Client: My target is a YkvA family protein from Sulfurimonas sp., possibly just one domain: MSTNPPNVEKISELSHTYNAQQTAAAMPSYQKKSWFSDFKLLYEMISEKKFQLQSTTMLSVGGALAYVVLPTDVVPDFIPLMGWVDDALVLKIVMDSAKGEINRFRQFKVNGIL

The starting nanobody, numbered sequentially, is: QVQLQESGGGLVQAGGSLKLSCTASGLTSSIVAMGWFRQIARKKREFVASIITVDDRTNYLDSVKGRFIISRDDAKNTLYLQMNSLKPEDTAVYYCAAMTIVDLFSRAGQFAYWGQGTQVTVSS

Here is the predicted structure of the unmutated complex.
């Protein structure tokens, strides 16, 4: 039985569409969303050249940010059988999945290494 | 890789109850959602209930709301479906399903891991 991780090509599909400039340009429109601080934190983390992320975390964060930024007519119904999946839920899932690295990033920011 | 094994199916009279179990093994820490689906003979699988592991948020097929309760025991890696007030139209093979963080983004949030199913038969 294989112990290899999941197929990397499949992991990268939505994450491949992540674009940092597009994400930054869209960010002001989200300032009043309840999840804005999480979105901004993930963007800062994936963008910080002095902070190293695990590859799976980088792909998950990129996927979540792309999911939020892409127009609804481009994004297929991702979880139709679970009911409506909104941006807040997607961000919460990724925040939880990567919580160890996010905690490390929060410490990185506090230490002022930026 | 996640493996799923259902149990608890059987024969029950209308108005009765059954509790299904599904034990997950393998890379279970990667699971972000679990669900129950059912398949009536020769029809597409239909969604029954789901639960999101981060906050235990649930969703139900309208026809089972108030009768079925999805829950999980994280310590046992086990998903449950309590089925109450059963009707003959609930007769189906019930499947446990799981979605990992990878599936969320690479498979458009579709469930990728499935058990082999357990038969539930409700007699009138």
């Amino acid at each position: 039985m294989s112990t290899n991780p999941p197929n990397v090509e499949k992991i990268s599909e939505l994450s491949h569409t992540y674009n940092a400039q597009q994400t930054a340009a869209a960010m002001p429109s989200y300032q009043k969303k309840s999840w804005f601080s999480d979105f901004k934190l993930l963007y800062e983390m994936i963008s910080e050249k002095k902070f190293q992320l695990q590859s799976t975390t980088m792909l998950s964060v990129g996927g979540a940010l792309a999911y939020v930024v892409l127009p609804t007519d481009v994004v297929p119904d991702f979880i139709p059988l679970m009911g409506w999946v909104d941006d807040a839920l997607v961000l919460k899932i990724v925040m939880d999945s990567a919580k160890g690295e996010i905690n490390r990033f929060r410490q990185f920011k506090v230490n002022g290494i930026l | 890789q996640v493996q799923l094994q259902e149990s608890g199916g059987g024969l029950v009279q209308a108005g009765g109850s059954l509790k299904l179990s599904c034990t997950a093994s393998g890379l279970t820490s990667s699971i972000v959602a679990m669900g129950w689906f059912r398949q009536i003979a020769r029809k597409k699988r239909e969604f029954v209930a789901s639960i999101i592991t981060v906050d235990d948020r649930t969703n139900y097929l309208d026809s089972v709301k108030g009768r079925f309760i999805i829950s999980r025991d994280d310590a046992k890696n086990t998903l449950y479906l309590q089925m109450n007030s059963l009707k003959p139209e609930d007769t189906a093979v019930y499947y446990c399903a799981a979605m990992t963080i990878v599936d969320l983004f690479s498979r458009a949030g579709q469930f990728a891991y499935w058990g082999q199913g357990t038969q539930v038969t409700v007699s009138s």

How does it sit?

Consultant: Its CDR3 lies against the target's helices, with F105 among target L14, S60, G63, A64, V90 and V94. Binder F37 and F47 meet target loop residue L81, several side chains surround neighboring M82, and binder D55 forms a salt bridge with target K92. All structures and binding changes here are computed, reflecting how a model rates each variant's interface rather than any measurement.

Client: What does R57W+N59E do?

Consultant: Predicted binding is weaker. In CDR2, R57 touched target L89 near the like-charged K92, and N59 touched target M82. The variant has no reliable placement, so either the added bulk or the new acid could be responsible.

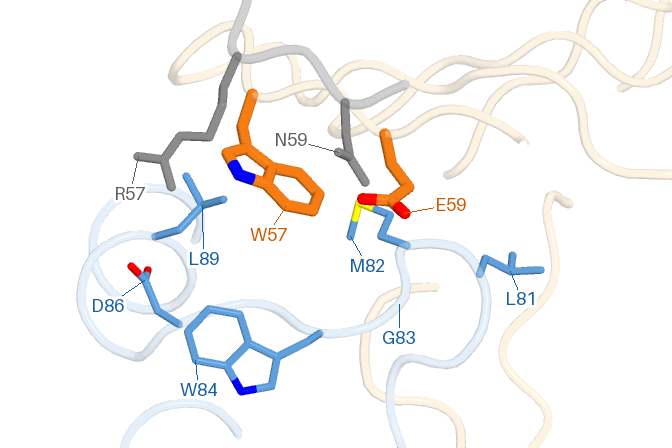
R57W+N59E near target M82 and L89, with old side chains gray, new ones orange and target residues blue. These views use one predicted model apiece and draw its polar contacts as dashes; the description keeps to bonds found in a majority of the models.

Client: And F111V?

Consultant: It is expected to help, and becomes the working design. This CDR3 side chain trades target M82 for L81 as the pose shifts. Binder A33 loses M82, but S50 and A97 gain L81, with S50 hydrogen-bonding to its backbone. Removing the ring may let the target loop settle in.

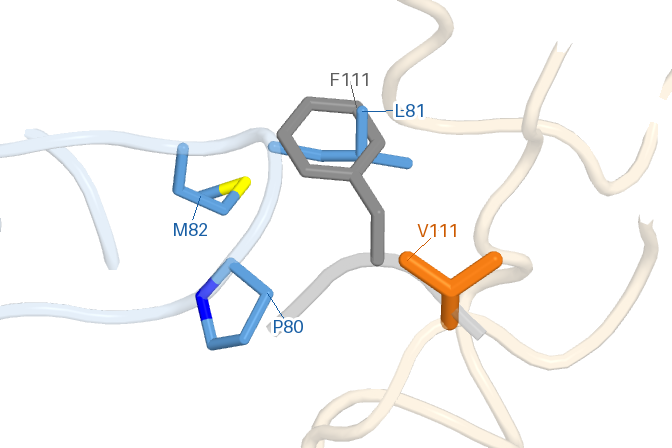
F111V beside target P80, L81 and M82.

Client: What about M34L+V102I?

Consultant: The pair outperforms in silico and is carried forward. CDR1 position 34 only grazes target L81 either way. In CDR3, V102 had no consistent partner, while the longer isoleucine brushes target T56. Binder I52 loses target L89. These small changes don't explain the gain or credit either mutation.

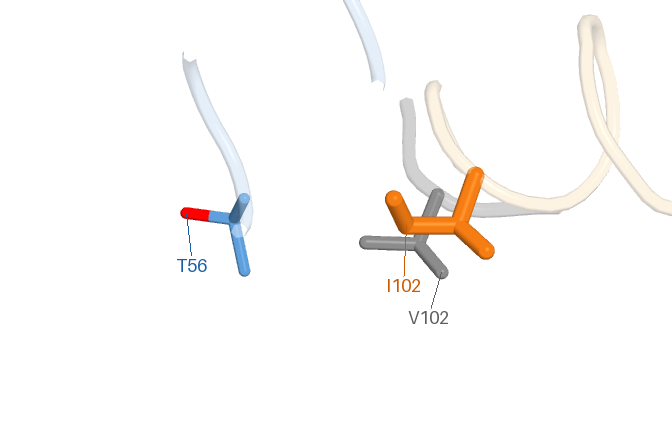
V102I beside target T56.

Client: How does V32L+A108R fare?

Consultant: It is a much poorer predicted binder. V32 in CDR1 rested on target I93, and A108 in CDR3 on target S12. The model cannot place the variant with confidence; either larger side chain might crowd a close contact.

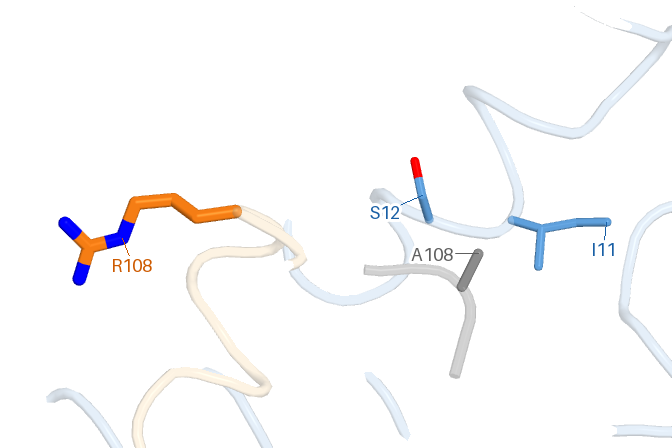
A108R overlaid on the earlier pose, near target I11 and S12.

Client: And I101L+R107Y?

Consultant: That underperforms in silico. In CDR3, leucine keeps isoleucine's contact with target S60 and adds S97. Tyrosine lies against target E13, but R107's backbone hydrogen bond to target S12 disappears, as does binder A108's contact there. Loosening that attachment may outweigh the new packing.

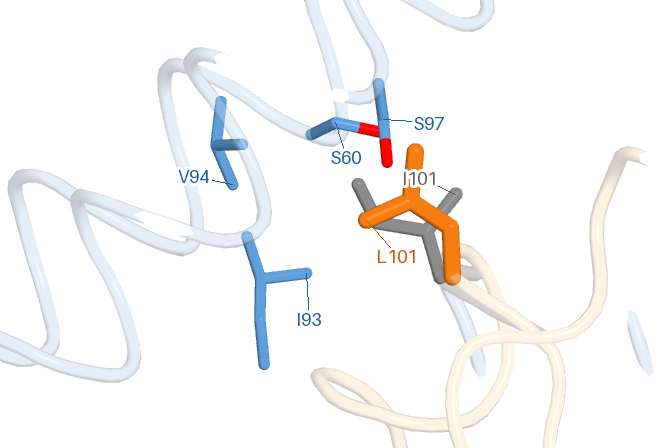
I101L among target S60, I93, V94 and S97.

Client: What happens with S106A+A108G?

Consultant: Predicted binding is stronger, making this the working design. Binder position 106 gives up a hydrogen bond to target S15 and only skims S12, E13 and S15. G108 replaces alanine's packing on target S12 with a backbone hydrogen bond, and binder I102 gains target L59. Smaller residues may let CDR3 approach more closely, though neither mutation is isolated.

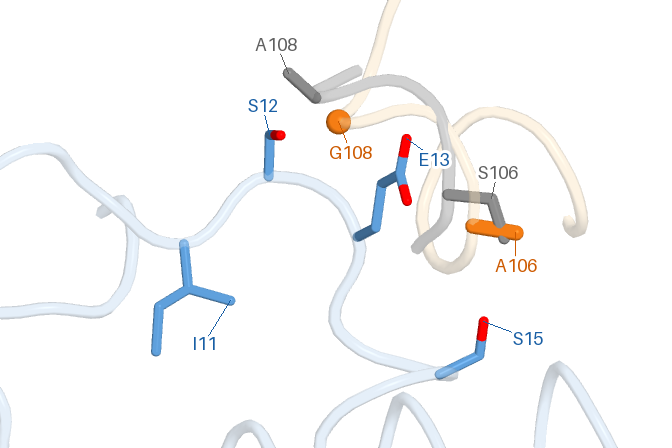
S106A+A108G near target S12, E13 and S15.

Client: What about I52Y?

Consultant: It is expected to hurt considerably. I52 in CDR2 sat against target M82. Tyrosine keeps that contact, hydrogen-bonds to M82's backbone and reaches target L89. The contacts don't explain the loss, but they show that more contacts need not mean a better fit.

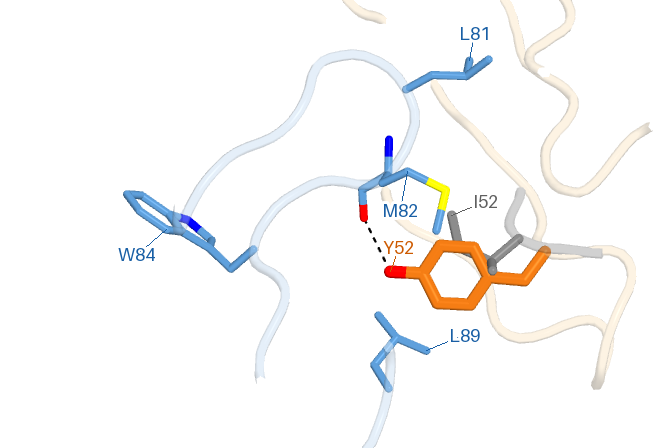
I52Y near target M82 and L89.

Client: And I101K?

Consultant: Predicted binding is far weaker, with no dependable pose. In the working design, I101 nestles against target S60, I93 and V94. Burying a charge on that largely nonpolar patch is probably costly.

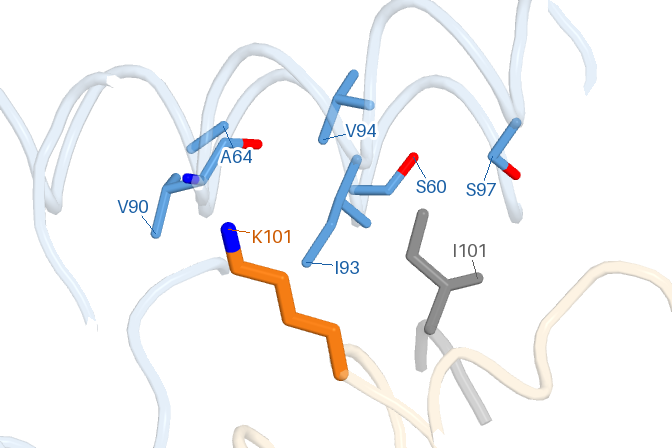
I101K overlaid on the earlier pose, among target S60, I93 and V94.

Client: How about V54R+M99Y?

Consultant: It underperforms badly in silico. V54 in CDR2 touched target K92 and D96. Arginine forms a salt bridge with D96 and reaches target L89, but sits near positive K92, which binder D55 no longer pairs with. In CDR3, M99 packed against target L81 and M82, whereas tyrosine hardly reaches L81. Binder A33 also loses L81, so either site could be responsible.

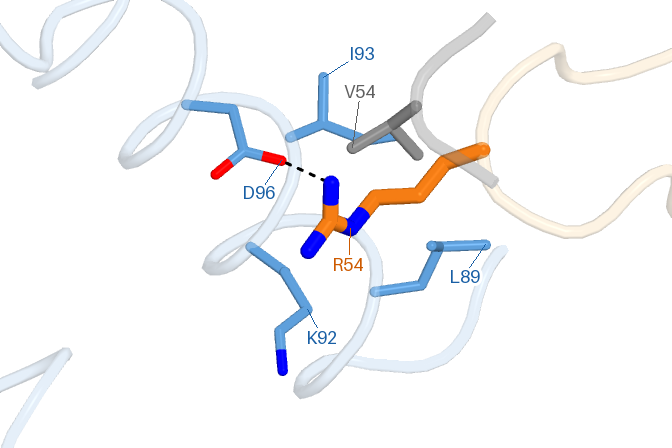
V54R near target L89, K92 and D96.

Client: What does R57G do alone?

Consultant: It gives a poorer predicted binder. Glycine removes the binder's positive charge beside target K92 but makes no lasting contact, and binder G108 loses its bond to target S12. Arginine may support CDR2's shape, though the contacts leave the cause unclear.

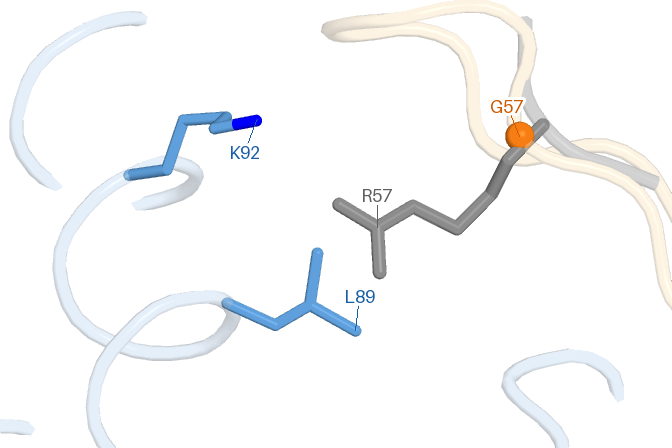
R57G near target L89 and K92.

Client: And G109R?

Consultant: That is expected to hurt substantially. G109 in CDR3 grazed target I79, and arginine adds only a light touch on P80. The pose shifts, binder I102 leaves target T56, and F105 loses its backbone bond to target L14. There may be little room for a side chain here.

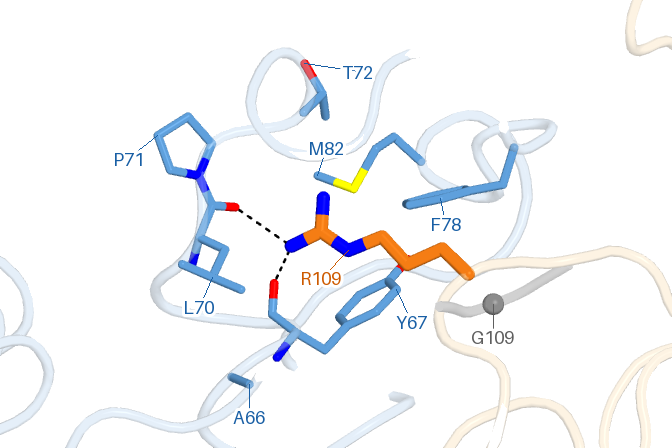
G109R with the old binder overlaid on the new pose, near target Y67, L70 and F78.

Client: What about I101H?

Consultant: Predicted binding is much weaker, and the binder's position becomes uncertain. A polar ring probably substitutes poorly for isoleucine against target S60, I93 and V94, consistent with the lysine result.

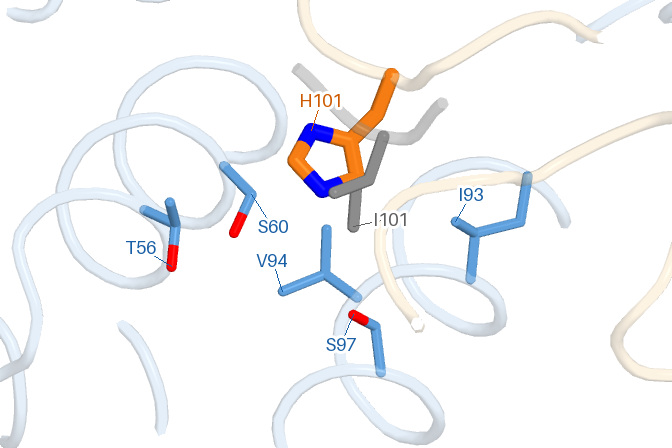
I101H overlaid on the earlier pose, among target S60, I93 and V94.

Client: And I52L+G108Y?

Consultant: The pair underperforms in silico. Binder L52 keeps target M82 and adds L89, but Y108 finds no regular partner and lacks glycine's backbone bond to target S12. That loss is a plausible cause, although leucine may contribute.

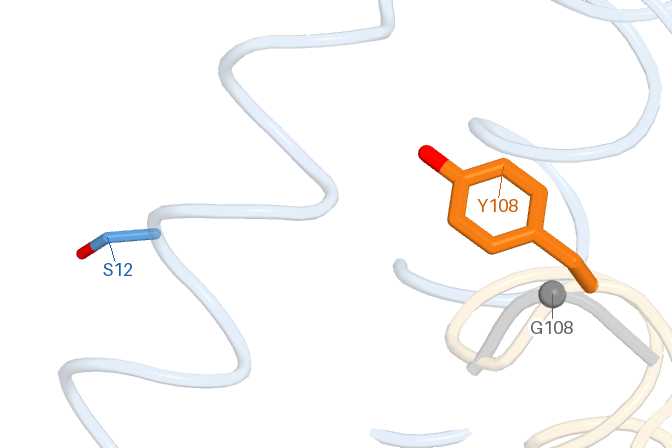
G108Y beside target S12.

Client: How does L104F+G109L fare?

Consultant: It is a far poorer predicted binder, with no trustworthy pose. L104 in CDR3 lay against target M82 and I93, and G109 lightly touched target I79. Crowding at 109 would fit the arginine result, but the phenylalanine could also interfere.

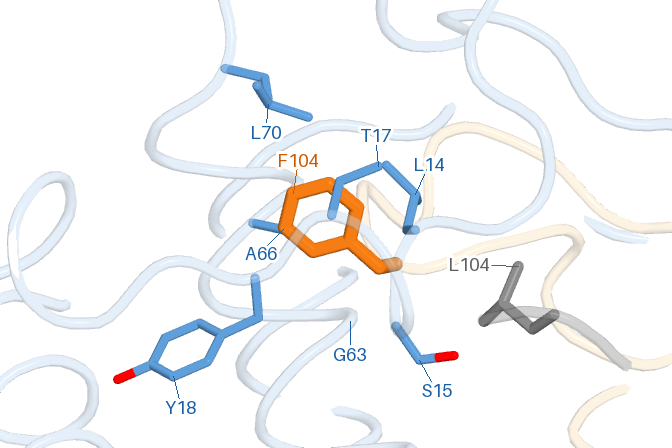
L104F overlaid on the earlier pose, near target L14, Y18 and A66.

Client: What about S30G+V54L?

Consultant: It is expected to hurt. CDR1 position 30 has no stable contact either way, and L54 keeps valine's partners, target K92 and D96. Binder M99 and L104 gain target I79, but L104 loses target M82 and D55 loses its salt bridge. That bridge also vanished in the variant containing R54, suggesting that longer side chains here disturb it.

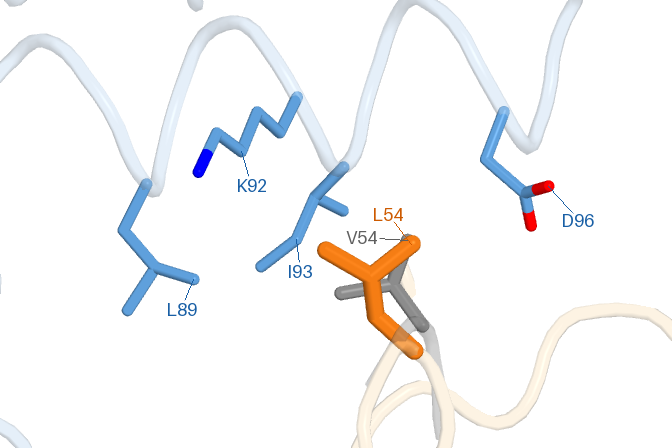
V54L near target K92 and D96.

Client: And D55R+R57I?

Consultant: Predicted binding is far weaker, and no convincing pose emerges. Binder R57's repulsion with target K92 goes, but so does the acid that paired with that lysine. Charge reversal at 55 is a likely cause, though replacing R57 may also cost something.

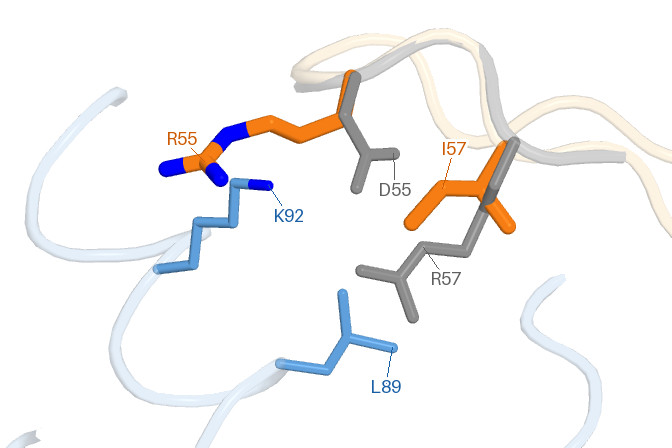
D55R+R57I overlaid on the earlier pose, near target L89 and K92.

Client: Which design comes out best?

Consultant: The one carrying M34L+V102I+S106A+A108G+F111V. It is a much better predicted binder than the start, with a moderately confident modelled interface. Its sequence is: QVQLQESGGGLVQAGGSLKLSCTASGLTSSIVALGWFRQIARKKREFVASIITVDDRTNYLDSVKGRFIISRDDAKNTLYLQMNSLKPEDTAVYYCAAMTIIDLFARGGQVAYWGQGTQVTVSS

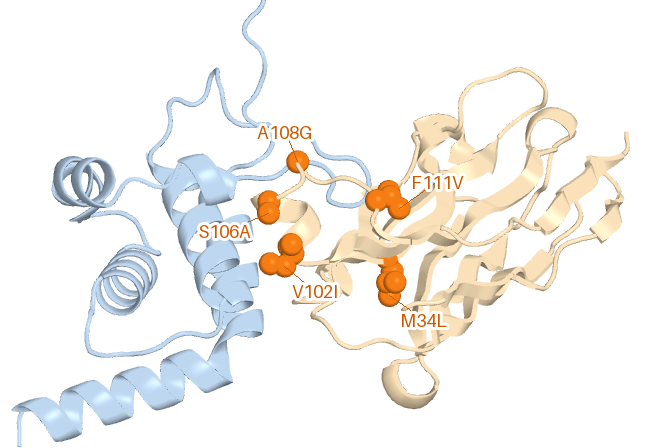
The final complex, with the target pale blue, the binder pale orange and side chains differing from the start as orange spheres.

Client: So what does this target want from a binder?

Consultant: The predictions favor nonpolar side chains against its helices: binder I101 on target S60, I93 and V94, I102 on T56 and L59, and L104 and V32 on I93. Binder F105 packs broadly and bonds to the backbone of target L14 and S15, though no variant tests it.

Around target L81 and M82, they favor a compact valine at binder 111 alongside F37, F47, I52 and M99, with S50 and N59 hydrogen-bonding to the target backbone. Target K92 appears to suit an acid at binder 55 beside a small V54. Small residues at binder 106, 108 and 109 seem to let CDR3 lie close, with G108 bonding to target S12.

The predictions disfavor lysine or histidine at binder 101, tyrosine at 52 and probably bulk at 108 or 109. Every variant replacing R57 also has weaker predicted binding, so an apparent charge conflict is not enough reason to remove it.